A binder for this MoaD/ThiS family protein, from a Thermoproteota archaeon, has a mixed surface to deal with. Hydrophobic side chains on the strands lie beside loops rich in polar and positively charged groups. Covering the first kind is usually favorable, while covering the second costs water contacts that must be replaced.

Target: MKVRFKLFSIFREEAGASEVVVQIPEGSTILDAVKELARVKPRLKKRLLNGDGTLKRGFHLMRDQRWPKPDEKVRDGDLIVIFPPVGGG

Starting nanobody: QVQLVESGGGLVQAGGSLRLSCTASGYLDSYYGPAWYRQAPGKERELVAAIYGGHYIDYADSVKGRFTISRDNTKNTVSLQMDSLKPEDTAVYYCNAAKREGDDFDDEEFWGQGTQVTVSS

A model of the two together, with the target as the first chain:
């Protein structure tokens, strides 16, 4: 199944693209999708994942205008948005 | 609690313009990325425009260059300016926001009742 990432700011710059589509197995989670993004765009790995493979907290990751749990299942065609924290909202 | 109320819908001829407004009652943090969705009869609800973190703006491909989302934090209002309207834009338009609770990934989602936009040929 396909998952679309829209990337802003430093994430866009380091990926070299504002949007990255990844292919992941059916039944995959949010974390699995992020791991695949980091595999296809290695410069993002240290910004998205801890050394133990868990999700870092130094950025916002949204789906359907919410912050999903890392273990929530993704659906085919999901859009996941990644952006850095911004001061003063 | 946040309550969202949409306004500004109506009937307009193709090529015309409408401005939708979404007013929040209660506190609305800019981190809640207010967004506009729409749903046409028999279709799934789709994202139209969003302001992520009160800063990063995104549009559906079908509305780029025609719609403009904006936010006025002093009035707790998010607006959608819709220009060059097409019959395909006919739908109920919904305002949506989410609030993040603490440091956990538990968040609360808020939807308005919707406002009808009808574009006649």
């Amino acid at each position: 199944m396909k998952v679309r990432f829209k990337l802003f700011s430093i994430f866009r710059e380091e990926a070299g693209a504002s949007e990255v589509v990844v292919q992941i197995p059916e039944g995959s989670t949010i974390l699995d999708a992020v791991k695949e993004l980091a595999r296809v765009k290695p410069r993002l790995k240290k910004r998205l994942l801890n050394g133990d493979g868990t999700l870092k907290r130094g950025f916002h990751l949204m789906r359907d205008q919410r912050w999903p749990k890392p273990d929530e299942k993704v659906r085919d065609g999901d859009l996941i948005v990644i952006f850095p924290p911004v001061g003063g909202g | 609690q946040v309550q969202l109320v949409e306004s500004g819908g109506g009937l307009v001829q193709a090529g015309g313009s409408l401005r939708l407004s979404c007013t929040a009652s209660g506190y609305l943090d800019s981190y809640y990325g207010p967004a506009w969705y729409r749903q046409a009869p028999g279709k799934e609800r789709e994202l139209v425009a969003a302001i992520y973190g009160g800063h990063y703006i995104d549009y559906a491909d079908s509305v780029k260059g025609r719609f403009t989302i904006s936010r006025d934090n002093t009035k707790n209002t998010v607006s959608l300016q819709m220009d060059s309207l097409k019959p395909e834009d006919t739908a109920v338009y919904y305002c949506n926001a989410a609030k993040r609770e603490g440091d956990d990934f538990d968040d609360e989602e808020f939807w308005g009742q919707g406002t009808q936009v009808t574009v006649s040929s």

Residues are numbered sequentially along each chain, without an antibody scheme, and mutations are always in the binder. All structures and outcomes here come from computation, and none from a laboratory assay. Each design is compared with the working design, the best so far. Initially that is the starting nanobody, which has no reliable predicted pose.

## Design 1

Problem: What does G33→A + F105→G do, adding a methyl to CDR1 and removing a ring from CDR3?

Solution: The result is expected to be a weaker binder. Neither version docks reliably, so contacts cannot say why.

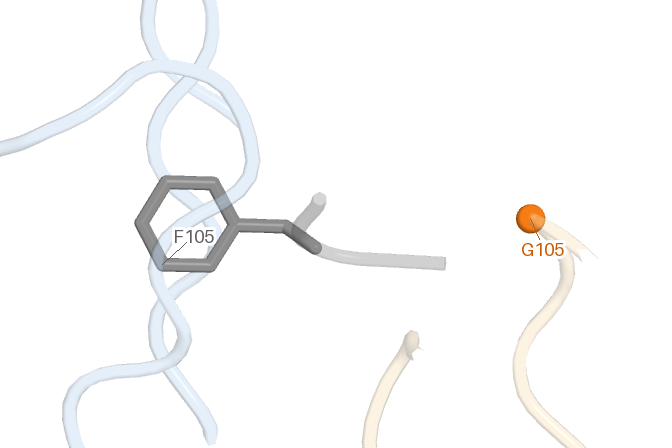
F105→G, with the old binder overlaid on the new pose: old side chains are gray, new ones orange and target residues blue, though none is near enough to draw here. In every panel, a dashed line is a polar contact in that particular model; only those that persist from model to model count as bonds in the text.

## Design 2

Problem: How does CDR3 respond to R100→K + D104→W, which trades one base for another and an acid for an indole?

Solution: Expect a weaker binder. There is still no dependable pose to interpret.

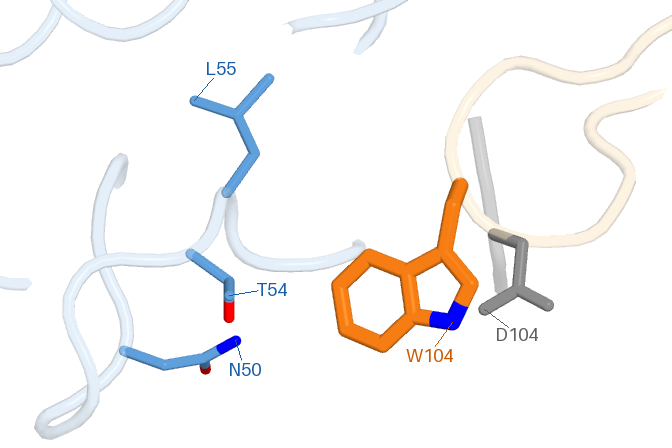
D104→W near target N50, T54 and L55, with the old binder overlaid on the new pose.

## Design 3

Problem: What follows from Y31→L, an aliphatic side chain for an aromatic one in CDR1?

Solution: A weaker binder is predicted. The pose remains uncertain, leaving the cause unknown.

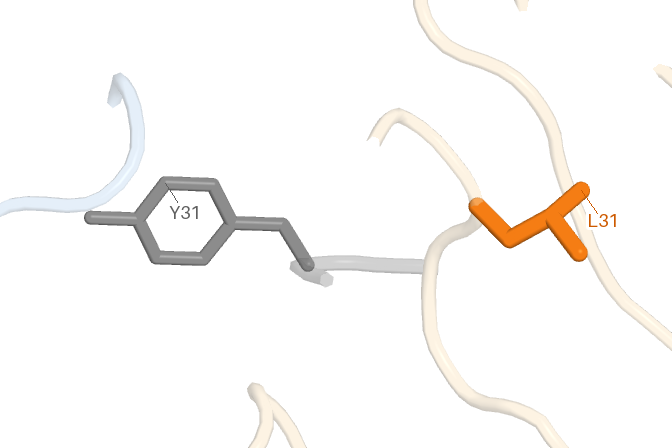
Y31→L, with the old binder overlaid on the new pose and no target residue close enough to draw.

## Design 4

Problem: What happens when the methyl and the indole are paired, as G33→A + D104→W?

Solution: This too is expected to bind more weakly, again without trustworthy contacts to explain it.

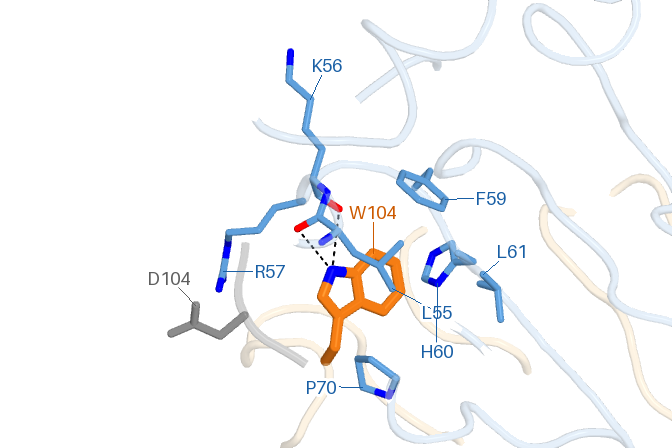
D104→W near target L55, H60, L61 and P70, with the old binder overlaid on the new pose.

## Design 5

Problem: And D104→W + F105→G, which moves CDR3's aromatic bulk along by one position?

Solution: This is expected to be a stronger binder, and it becomes the working design. A defined pose appears: W104 rests against target L55, W67, K69 and P70, while G105 forms a backbone-to-backbone hydrogen bond with target W67. Neither mutation helped in its earlier pairings, so they may cooperate, with glycine letting the loop lie close enough to seat the indole.

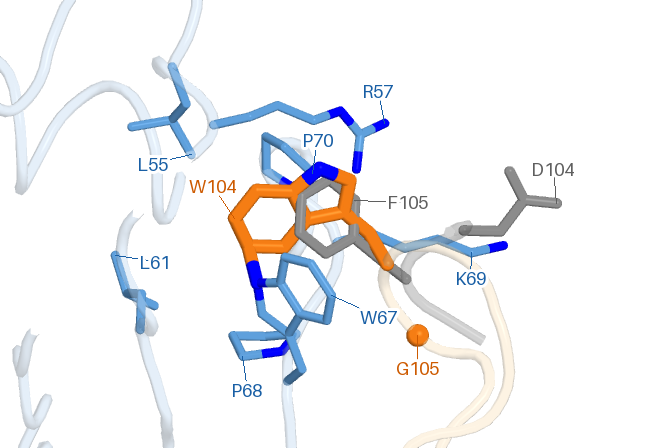
D104→W + F105→G beside target L55, W67, K69 and P70.

## Design 6

Problem: What comes of Y56→L + N96→D, in CDR2 and CDR3 respectively?

Solution: The prediction is a much weaker binder, with no reliable pose. Y56 had covered target F8, S9, F83, P84 and V86, and N96 had grazed target Q65. Losing the broad ring is a plausible cause, but the new charge could also contribute.

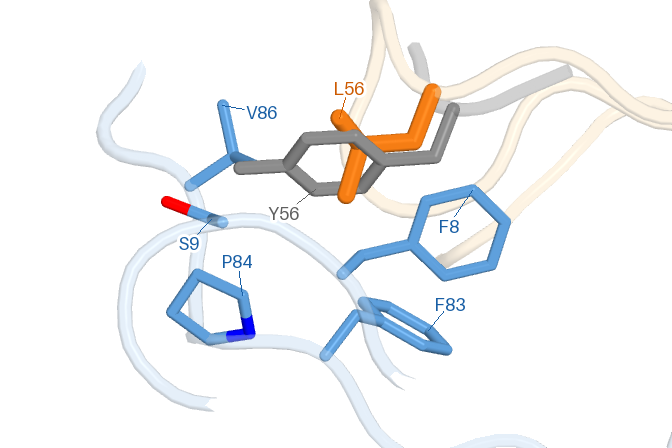
Y56→L beside target F8, S9, F83, P84 and V86.

## Design 7

Problem: How does G33→A + R100→K + E109→N fare, with one mutation in CDR1 and two in CDR3?

Solution: It is expected to be a much stronger binder, and all three mutations carry forward. G33 only brushed target Q65; A33 hydrogen-bonds to it through the backbone and packs against target M62. K100 lies on target W67, as arginine did. N109 gives up glutamate's salt bridge to target R66 for a hydrogen bond to the Q65 backbone.

Binder N96 and A98 also engage Q65, although Y52 and Y56 shed some packing. A better fit around Q65 may explain the gain, but no single mutation can claim it.

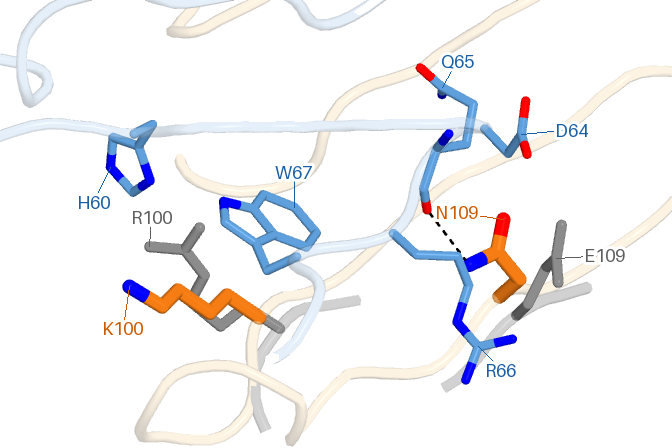
E109→N + R100→K beside target Q65, R66 and W67.

## Design 8

Problem: What is the effect of Y31→H + D107→Y, placing new rings in CDR1 and CDR3?

Solution: A weaker binder is expected. H31 picks up target G89, and Y107 still packs against target R66 and W67. However, aspartate's salt bridge to R66 and hydrogen bond to the W67 backbone disappear, as does binder N96's bond to target Q65. Packing apparently does not replace these polar links.

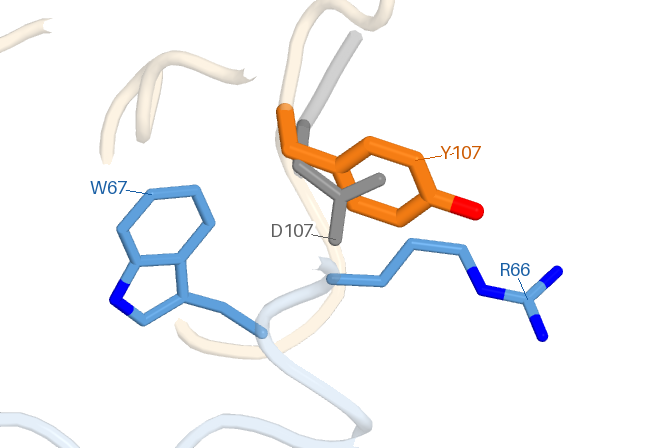
D107→Y beside target R66 and W67.

## Design 9

Problem: What do two modest CDR3 changes, G105→A + D107→N, amount to?

Solution: Together they are expected to make a much weaker binder. N107 keeps the hydrogen bond to target W67 but cannot form a salt bridge with R66. A105 loses glycine's backbone bond to W67, and binder W104 shifts from target L61 toward P68 and K69. Either the lost charge or the added methyl could be responsible.

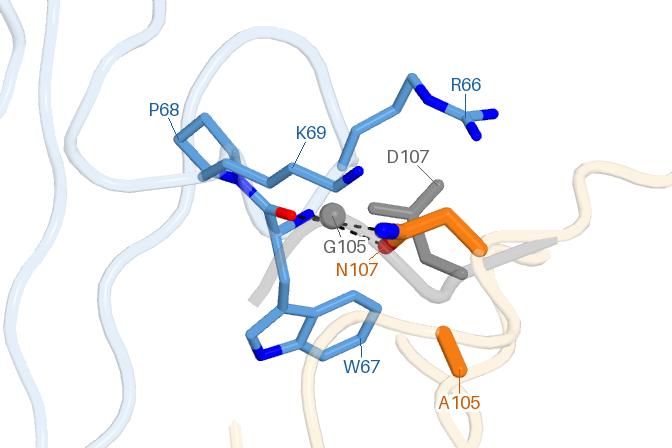
G105→A + D107→N beside target R66, W67, P68 and K69.

## Design 10

Problem: Where does Y52→S + G54→E + W104→I lead, shrinking an aromatic in both CDR2 and CDR3 and adding an acid?

Solution: It leads to a much weaker predicted binder that no longer docks reliably. Y52 had covered target M62, V81 and F83, and W104 had spanned target L55, H60, L61, W67 and P70. Smaller side chains probably cannot cover as much, though E54, replacing a glycine near target V86, may share the blame.

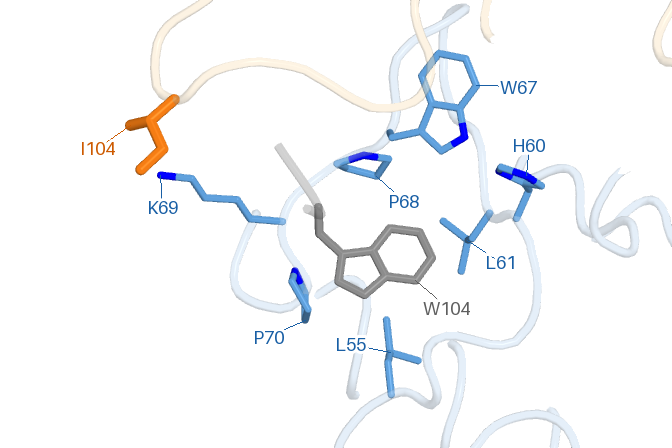
W104→I near target L55, H60, L61, W67 and P70, with the variant overlaid on the earlier pose.

## Design 11

Problem: What about S30→T + Y56→D + D107→Y, one mutation in each CDR?

Solution: This combination is expected to bind much more weakly. Position 30 makes no steady contact either way. D56 touches target F8 and hydrogen-bonds to S9, but abandons F83 and P84, a likely poor trade on a hydrophobic patch. Y107 again lacks aspartate's polar links to target R66 and W67.

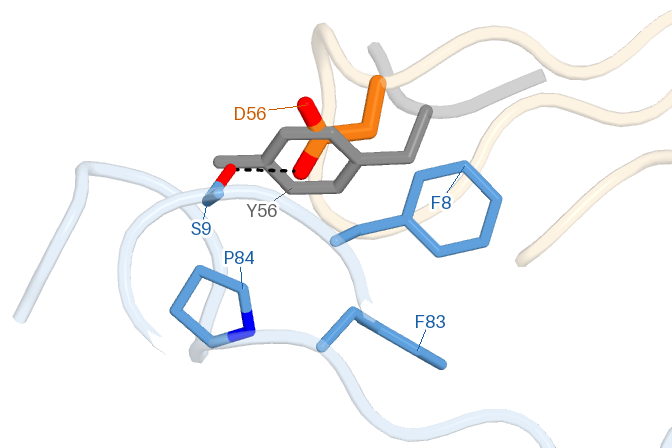
Y56→D beside target F8, S9, F83 and P84.

## Design 12

Problem: Binder D58, in CDR2, forms a salt bridge with target K6. What does D58→L do?

Solution: It yields what is expected to be a stronger binder, the new working design. Leucine loses the bridge but still packs against K6, and binder Y52 gains a hydrogen bond to target Q65. Lysine's stem is hydrocarbon, so a nonpolar neighbor may suit it while avoiding the cost of stripping water from a carboxylate.

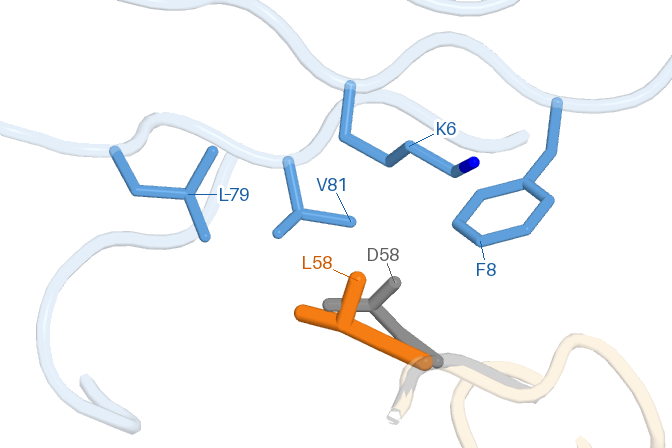
D58→L beside target K6, F8, L79 and V81.

## Design 13

Problem: How does CDR1 take Y31→H + A33→E?

Solution: Predicted binding is about the same, so the working design stays. H31 loses tyrosine's faint touch on target W67. E33 keeps alanine's contacts with target M62 and Q65 and also reaches W67 and F83. Its charge may offset that extra packing.

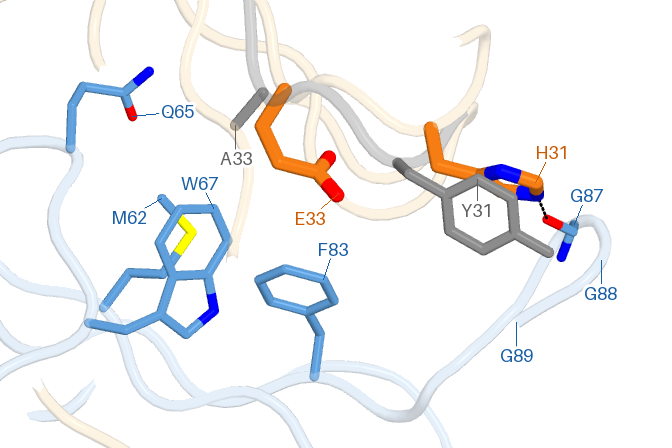
Y31→H + A33→E with target M62, Q65, W67, F83 and G89.

## Design 14

Problem: What changes with N109→I, a hydrocarbon for an amide in CDR3?

Solution: Expect a weaker binder. Isoleucine packs against target R66 but cannot make asparagine's hydrogen bond to the Q65 backbone. Binder N96 and A98 lose their hold on Q65 too, suggesting that N109 supports the surrounding network.

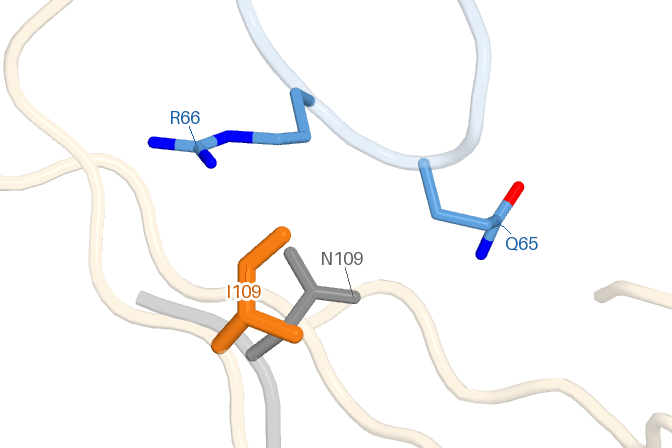
N109→I beside target Q65 and R66.

## Design 15

Problem: What results from L58→E + G105→N, an acid in CDR2 and an amide in CDR3?

Solution: A much weaker binder is predicted. E58 adds salt bridges to target R4 and K6, but N105 loses the backbone bond to target W67, and binder W104 leaves target H60 and L61. The resemblance to design 9 points toward position 105, although the acid may also cost something.

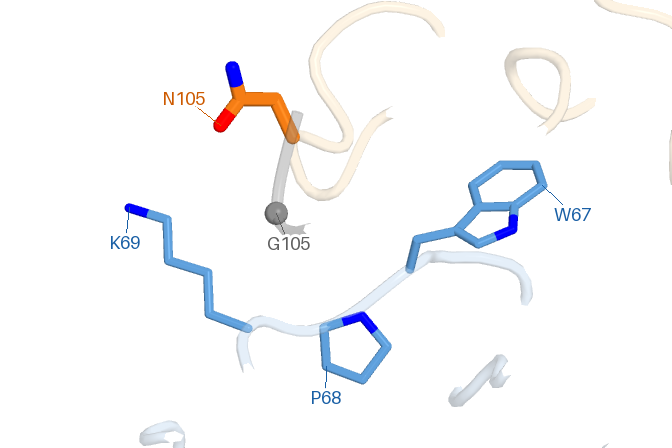
G105→N beside target W67, P68 and K69.

## Design 16

Problem: What does the larger, greasier side chain of S30→L do in CDR1?

Solution: It is expected to leave binding essentially unchanged and is not kept. Serine and leucine both merely skim target V86, so leucine probably buries little.

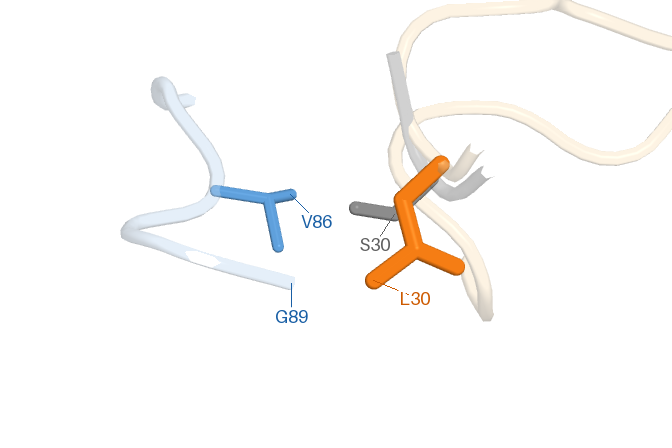
S30→L near target V86 and G89.

## Design 17

Problem: What is the outcome of Y56→G + K99→R + N109→V, across CDR2 and CDR3?

Solution: The design is expected to be a much weaker binder. Of tyrosine's contacts, G56 retains only a faint one with target F8. V109, like isoleucine, packs on target R66 while binder N96 and A98 release target Q65. R99 loses a marginal contact with target W67. The damage probably comes from positions 56 and 109.

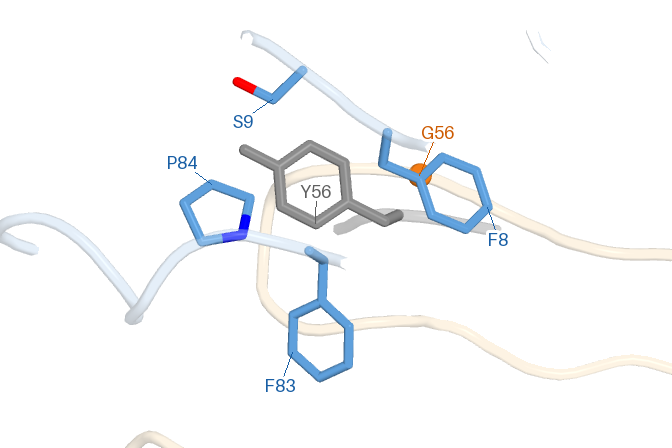
Y56→G beside target F8, S9, F83 and P84.

## Design 18

Problem: How does CDR2 respond to G53→P + Y56→M, a rigid residue and a flexible hydrophobic one?

Solution: The expectation is a weaker binder. P53 packs against target F83, which glycine only grazed. M56 keeps target F8, F83 and P84 but loses S9. Methionine may be an incomplete substitute for a flat ring, or proline may strain the loop.

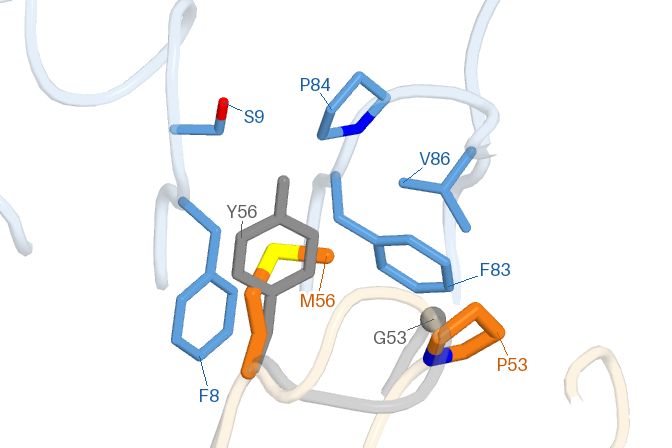
G53→P + Y56→M beside target F8, S9, F83, P84 and V86.

## Design 19

Problem: What do the small hydroxyl side chains of A98→T + G105→S bring to CDR3?

Solution: They are expected to make a much weaker binder. T98 trades packing on target Q65 for a bond to its backbone, while binder N96 loses its bond to Q65. S105 loses the link to target W67, and binder W104 again slips off target H60 and L61. T98's share is unresolved, but the pattern suggests that a side chain at 105 displaces the loop.

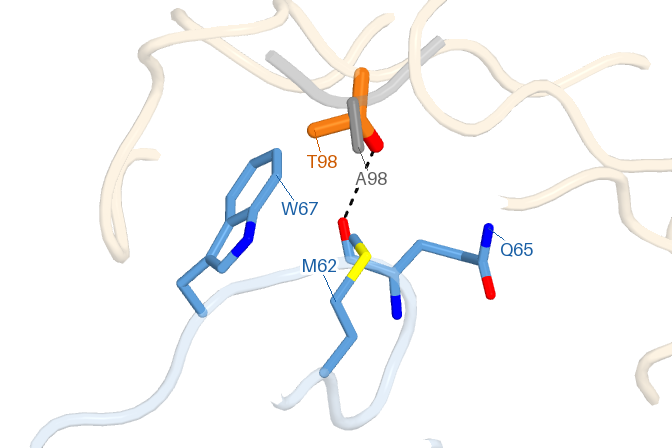
A98→T beside target M62, Q65 and W67.

## What the target wants

Design 12 is the best overall and is expected to be a much stronger binder than the starting nanobody. It carries G33→A + D58→L + R100→K + D104→W + F105→G + E109→N.

Final nanobody: QVQLVESGGGLVQAGGSLRLSCTASGYLDSYYAPAWYRQAPGKERELVAAIYGGHYILYADSVKGRFTISRDNTKNTVSLQMDSLKPEDTAVYYCNAAKKEGDWGDDENFWGQGTQVTVSS

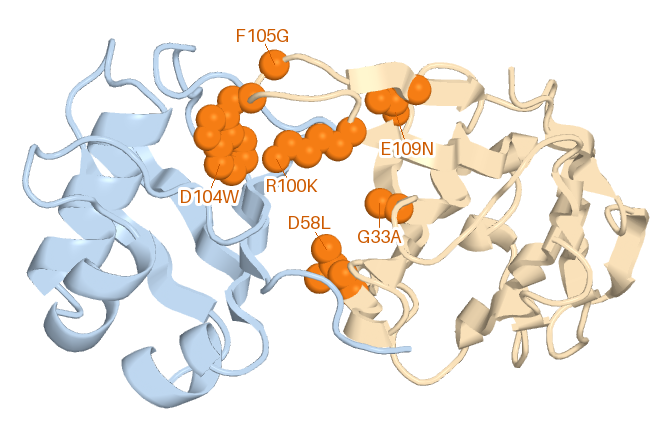
The final complex, with the target pale blue, the binder pale orange and side chains that differ from the start as orange spheres.

The predictions favor aromatic cover for the target's hydrophobic surfaces: binder Y52 over M62, V81 and F83, Y56 over F8, F83 and P84, and W104 against L55, H60, L61, W67 and P70. Beside W104 they favor glycine at 105, whose backbone bonds to target W67. Much of this evidence comes from combined mutations, so individual contributions remain uncertain.

The target's Q65–W67 stretch appears to want well-placed polar partners. Binder N96, N109, Y52 and the A33 backbone hydrogen-bond to Q65, with A35, A98 and framework Y37 packed around it. Binder D107 pairs with R66 and the W67 backbone.

Charge pairing is best judged site by site: the final model keeps D107's bridge and one from binder D103 to target R57, yet leucine at 58 is preferred to aspartate beside target K6. Binder positions 30 and 31 offer little. The predictions argue against shrinking the aromatics at 52, 56 and 104, adding a side chain at 105, removing the acid at 107, or making 109 hydrophobic.